# Refining a minibinder against CheD

Target, the probable chemoreceptor glutamine deamidase CheD from Fundidesulfovibrio: MLKDILTENPGVALQYLKVSEGGVYLKPTLVQTVLGSCLGAAFHLPGKGIGAFFHAFLPRRDDYGYQDKGPVYKFVDTAIEHVIGEFMRMGVNPRALRVTLLGGSNGLVDERGGVGLKNVEAAYEALSRHRMTPYQVDTGGGKGRRVFFLTSTGEVEVGLLSGAGRLGGPVLKPKAAALWAAARASTGR

Starting minibinder, 64 residues: METRAEFLAQLRRHMIEDIDEYPREVLEFFRKNPGSDPEFRIQMIADFLNHVRLLAEDFRESME

The binder laid two helices across the target. The first ran past target Tyr16, Lys18, Phe57 and Tyr66, while the second covered target Val109, Ser37, Val34 and Leu161. All structures and binding changes here were computed from predicted interfaces, not measured. Each step mutated the parent sequence, meaning the best design so far.

## The second helix and the target's aromatic patch

In simulations of the complex, the first step's variant, p.Glu39Ser/p.Ala46Trp, was predicted to bind about as favorably as the parent sequence. On the binder's second helix, Ser39 still touched target Val109 and added a hydrogen bond to the Gly113 backbone. The tryptophan reached target Gly107 as well as alanine's partner, Leu108. Neither mutation was kept.

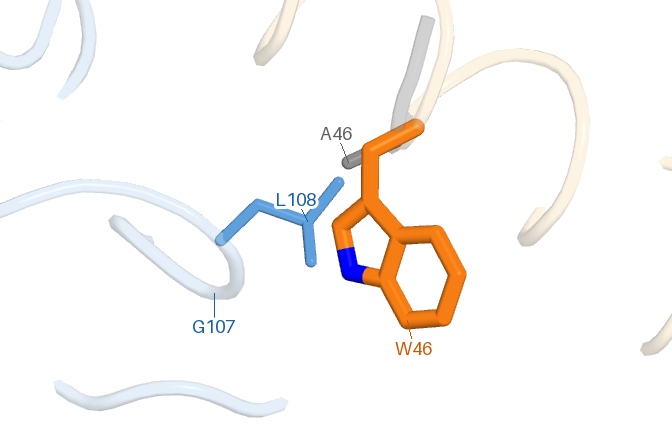
Close-up of p.Ala46Trp, with the old side chain gray, the new one orange, and target Gly107 and Leu108 blue. Here and below, any dashes link polar atoms that lie close in one sampled model; a bond that most other predictions lack is treated as absent in the text.

With p.Glu57Leu, the target was expected to be held about equally tightly. Late in the second helix, the glutamate had only grazed target Leu161 and Ser162, and leucine merely brushed Leu161. It probably buried too little surface to matter, and the parent sequence stood.

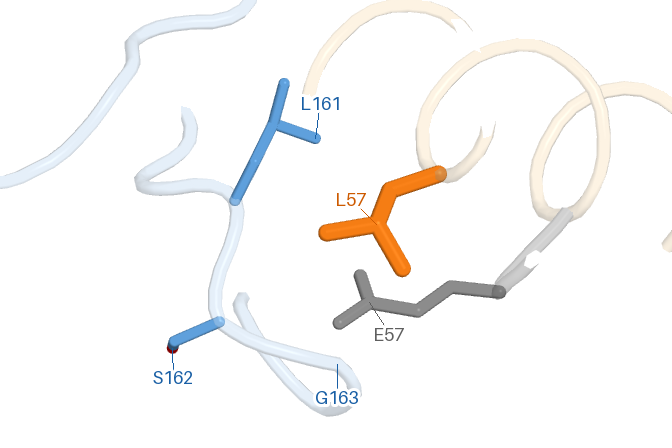
The p.Glu57Leu mutation beside target Leu161, Ser162 and Gly163.

The predicted effect of p.Glu28Asp/p.Phe29Tyr, in the first helix, was essentially null. Binder Asp28 preserved the salt bridge to target Lys74 and hydrogen-bonded to Tyr66 instead of resting against it. Binder Tyr29 kept target Tyr64, lost Leu58 and bonded to Tyr66 through its own backbone. These conservative exchanges were set aside.

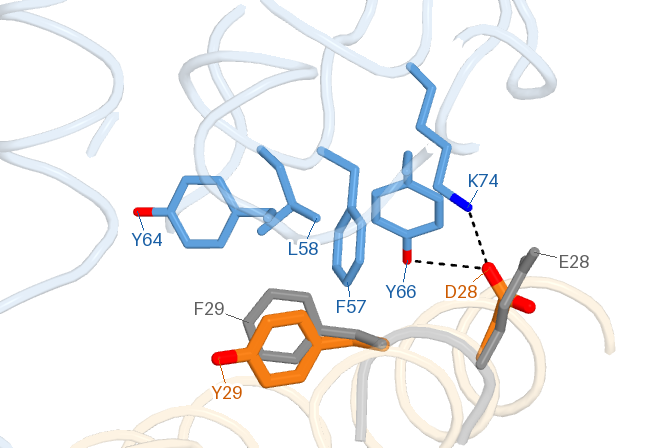
The p.Glu28Asp/p.Phe29Tyr pair with target Leu58, Tyr64, Tyr66 and Lys74.

Binding was modelled for p.Glu21Pro/p.Phe29His, and the pair hurt it. Binder Glu21 had formed a salt bridge with target Lys18, while binder Phe29 lay against target Leu58 and Tyr64. The variant could not be placed reliably, leaving its contacts unknown. Proline may have disturbed the helix, or histidine suited the patch poorly, but neither was tested alone.

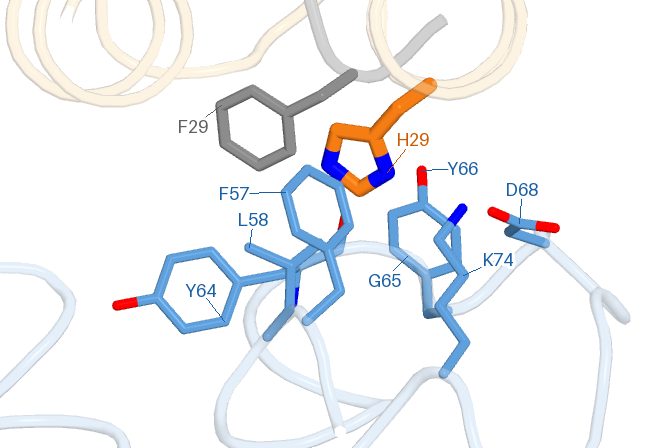
The p.Phe29His mutation near target Phe57, Leu58, Tyr64 and Tyr66.

The simulated p.Gln10Asn/p.Phe40Trp variant was expected to bind about as well as the parent sequence and was dropped. Shortening binder Gln10 removed a glancing contact with target Leu14. Early in the second helix, tryptophan met target Tyr64, Val115 and Lys118 just as phenylalanine had, suggesting that the smaller ring sufficed.

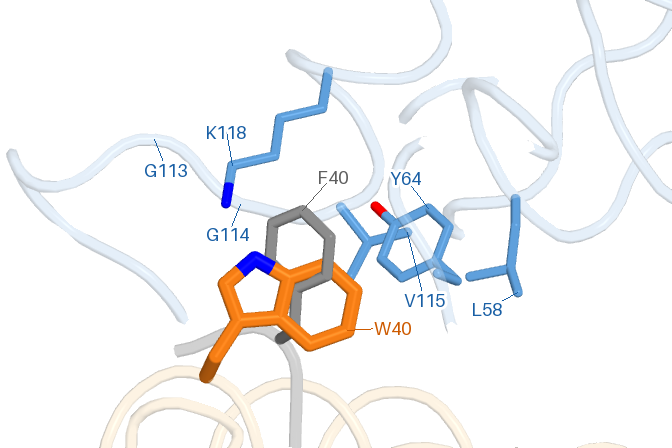
The p.Phe40Trp mutation among target Tyr64, Val115 and Lys118.

Had p.Tyr22Gln been adopted, the predicted grip would have stayed much the same. The first-helix tyrosine had touched target Val19 and Phe57. In a shifted pose, glutamine gave up Phe57 but kept Val19 and hydrogen-bonded to its backbone, a bond that binder Asp18 lost. Gains and losses apparently balanced.

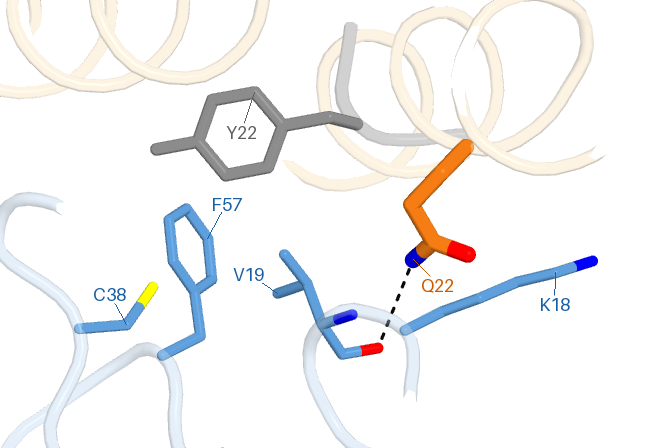
The p.Tyr22Gln mutation with target Lys18, Val19, Cys38 and Phe57.

For p.Gln43Thr, the computed effect on binding was negligible. In the second helix, glutamine had contacted target Ser37, Asn106 and Val109 and hydrogen-bonded to the Gly107 backbone. Threonine, shorter but also uncharged, settled against target Gly114 and Val115 instead. The starting design remained the parent sequence.

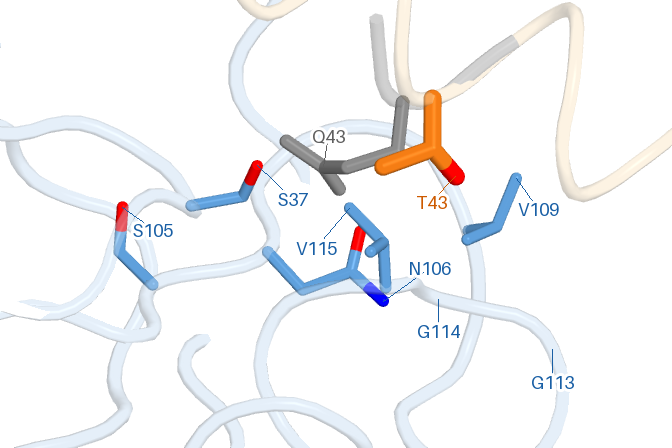
The p.Gln43Thr mutation near target Ser37, Asn106, Val109, Gly114 and Val115.

## The middle of the helices and the target's strands

Binding was next computed for p.Pro23Asn, which helped greatly and entered the parent sequence. Neither residue had a lasting contact with the target. The pose shifted, however: binder Met1 and Glu21 gained target Leu6 and Val19 respectively, while binder Met15 left target Tyr16. These exchanges did not readily explain the gain. Proline lacks the backbone hydrogen that helices use for bonding, so replacing it may have relaxed the first helix.

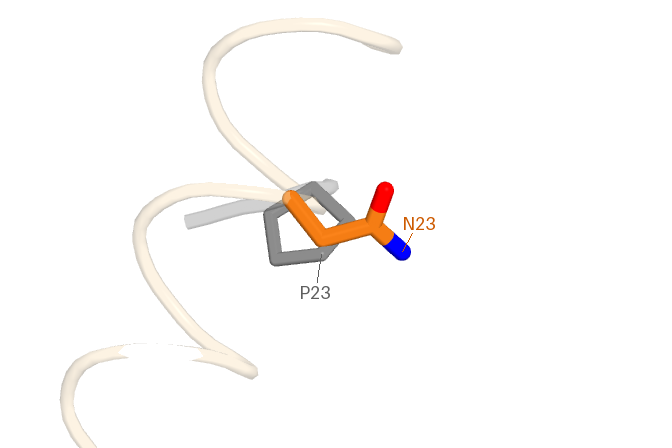
The p.Pro23Asn mutation, with no target residue near enough to draw.

In simulation, p.Asp47Glu was predicted to bind about as favorably as the new parent sequence and was not retained. Both second-helix acids hydrogen-bonded to target Ser37. The longer glutamate also leaned on Ser37 and Val115 of the target, but the binder moved and shed contacts with target Tyr16 and Leu108, perhaps cancelling any benefit.

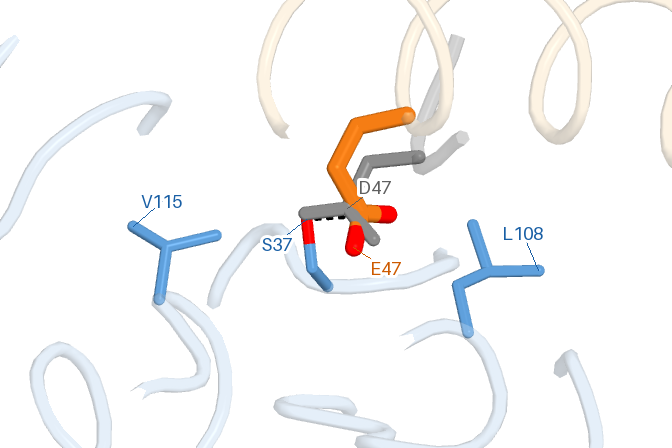
The p.Asp47Glu mutation beside target Ser37, Leu108 and Val115.

With p.Leu54Met, the target was predicted to be held far more weakly. Methionine kept leucine's contacts with target Gly144 and Leu161 and added Val34. Yet the pose changed, and binder Gln43 lost target Gly114 and its hydrogen bond to the Val115 backbone. Branched leucine may have seated the second helix on these strands better than flexible methionine.

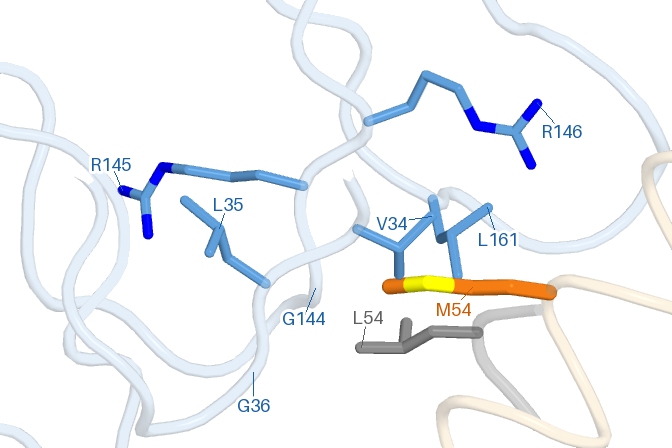
The p.Leu54Met mutation facing target Val34, Gly144 and Leu161.

The modelled effect of p.Val52Ser on binding was unfavorable. Neither side chain consistently touched the target, but the binder shifted, losing its Met1 contact with target Leu6 and its Ser62 hydrogen bond to target Arg146. A small polar residue may have removed hydrophobic support for the second helix.

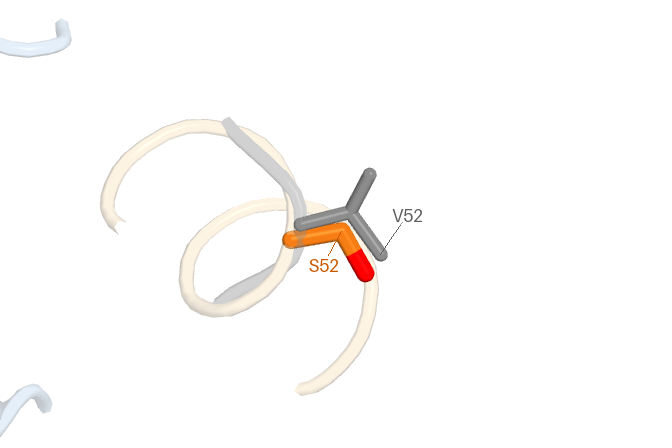
The p.Val52Ser mutation, with the old binder laid onto the new pose and no target residue close enough to draw.

Binding was calculated for p.Ile19Ala, which neither clearly helped nor hurt. This first-helix position had no stable target partner before or after. Contacts elsewhere with target Lys18 and Leu108 lapsed at little apparent cost, and isoleucine stayed.

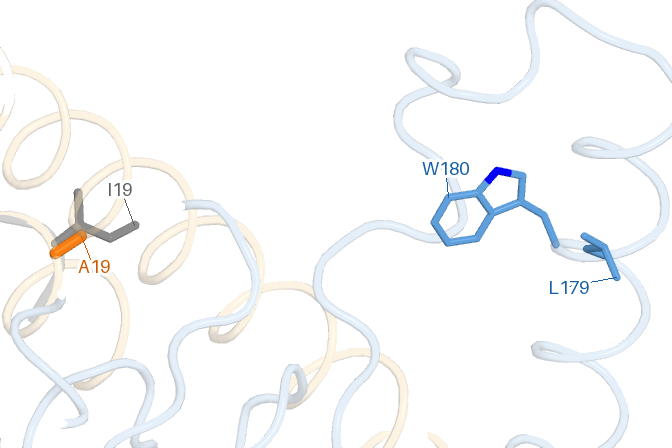
The p.Ile19Ala mutation with target Leu179 and Trp180.

## The second helix and the target's glycine-rich loops

In the simulated complex, p.His51Phe/p.Ala56Glu was predicted to bind more favorably than the parent sequence, and both mutations were carried forward. Binder Phe51 kept histidine's contact with target Val34 and added His55. Where alanine had lacked a partner, binder Glu56 lay against target Gly165, Arg166, Gly169 and Val171 and hydrogen-bonded to the Val171 and Leu172 backbones. In the shifted pose, binder Glu57 also bonded to the backbone of target Ser162. A nonpolar ring suits a valine neighbor and a carboxylate suits backbone amides, so either mutation could have contributed.

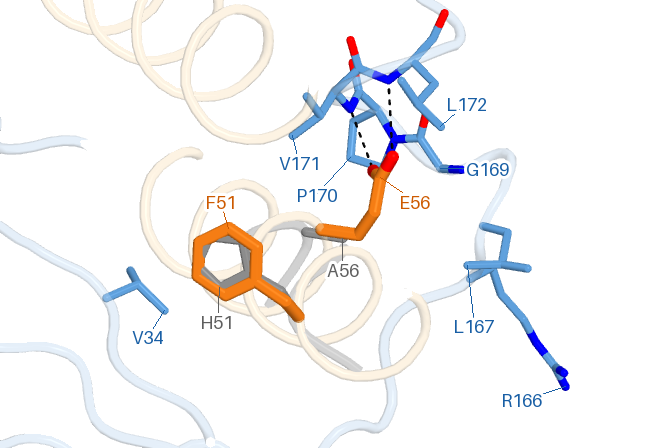
The p.His51Phe/p.Ala56Glu pair with target Val34, Arg166, Gly169, Val171 and Leu172.

Adopting p.Ala46Arg would have loosened the predicted hold sharply. By now the alanine made no persistent target contact. Arginine reached target Gly107, but the pose moved, separating binder Tyr22 from target Cys38 and binder Phe29 from target Tyr66. Since tryptophan had been tolerated here, albeit in a pair and an earlier parent sequence, charge or shape seemed a likelier cause than bulk alone.

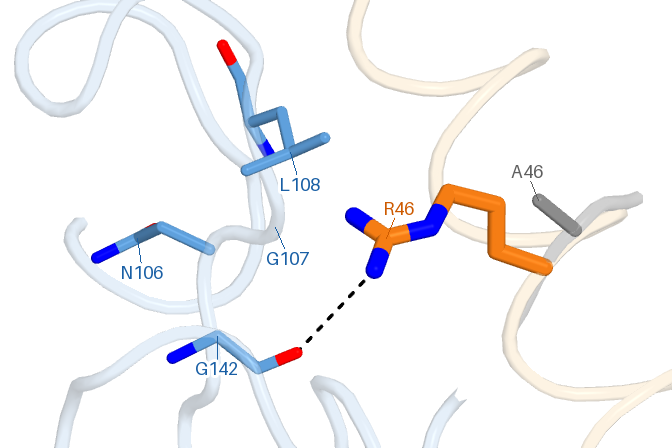
The p.Ala46Arg mutation near target Asn106, Gly107 and Leu108, with the old binder laid onto the new pose.

The computed effect of p.Gln43Glu/p.Asn50Arg on binding was roughly neutral, leaving the parent sequence unchanged. Binder Glu43 kept glutamine's contact with target Val109 and added packing and a backbone hydrogen bond at Val115. Binder Asn50 had scarcely reached target Gly163, whereas arginine met target Gly36 and Gly107 and hydrogen-bonded to Ser105.

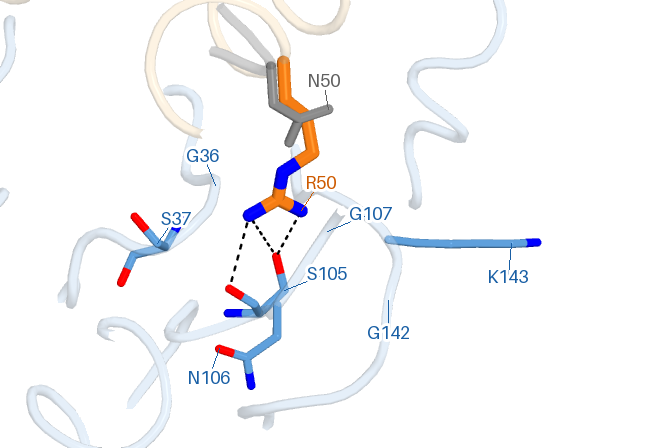
The p.Asn50Arg mutation beside target Gly36, Ser105 and Gly107.

Binding was modelled for p.Gln43Glu alone, which hurt it badly. Glutamate left target Val109 for Gly114 and a hydrogen bond to the Val115 backbone. The pose shifted, costing binder Glu56 its contact with target Gly165, and binder Glu57 its packing on target Leu161 and bond to the Ser162 backbone. With neutral threonine tolerated earlier, an unbalanced negative charge was a plausible cause. Binder Arg50 had evidently offset the damage in the previous step, perhaps through its positive charge.

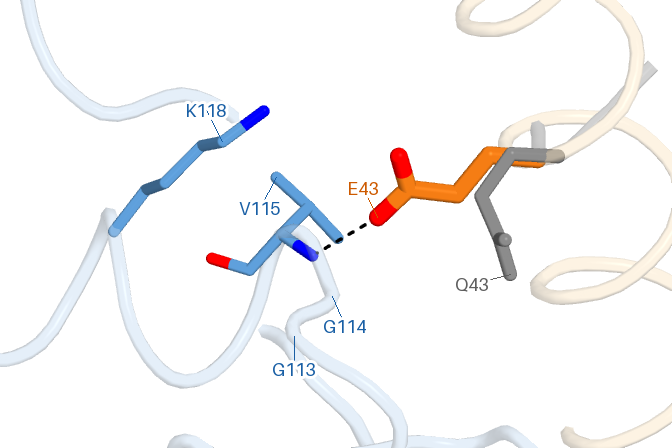
The p.Gln43Glu mutation near target Gly114, Val115 and Lys118, with the old binder laid onto the new pose.

## The whole interface

The best design carried p.Pro23Asn/p.His51Phe/p.Ala56Glu and was predicted to bind far better than the start, with a confidently modelled interface.

Final sequence: METRAEFLAQLRRHMIEDIDEYNREVLEFFRKNPGSDPEFRIQMIADFLNFVRLLEEDFRESME

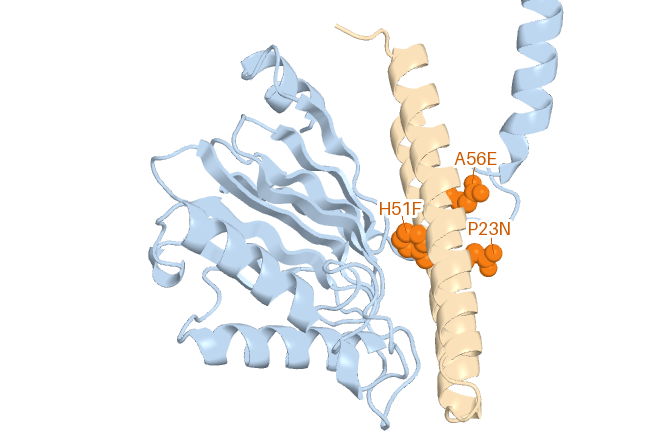
The final complex, with the target pale blue, the binder pale orange and the side chains changed from the start as orange spheres.

On the binder's first helix, the predictions favored aromatics at 22 and 29 against target Phe57 and Tyr64, though glutamine also served at 22. Binder acids at 25 and 28 paired with target Lys74, and another at 18 hydrogen-bonded to target Tyr16 and Val19. Asparagine was much preferred to proline at binder position 23.

On the second helix, they favored an aromatic at 40, a neutral polar residue at 43, an acid at 47 for target Ser37, and leucine at 54. Binder Phe51 and Glu56 were favored as a pair, facing target Val34 and the loop around Val171, while binder acids at 58 and 61 met target Arg146. Changes to avoid in the binder were Arg46, Ser52, Met54, the Pro21/His29 combination, and Glu43 without Arg50.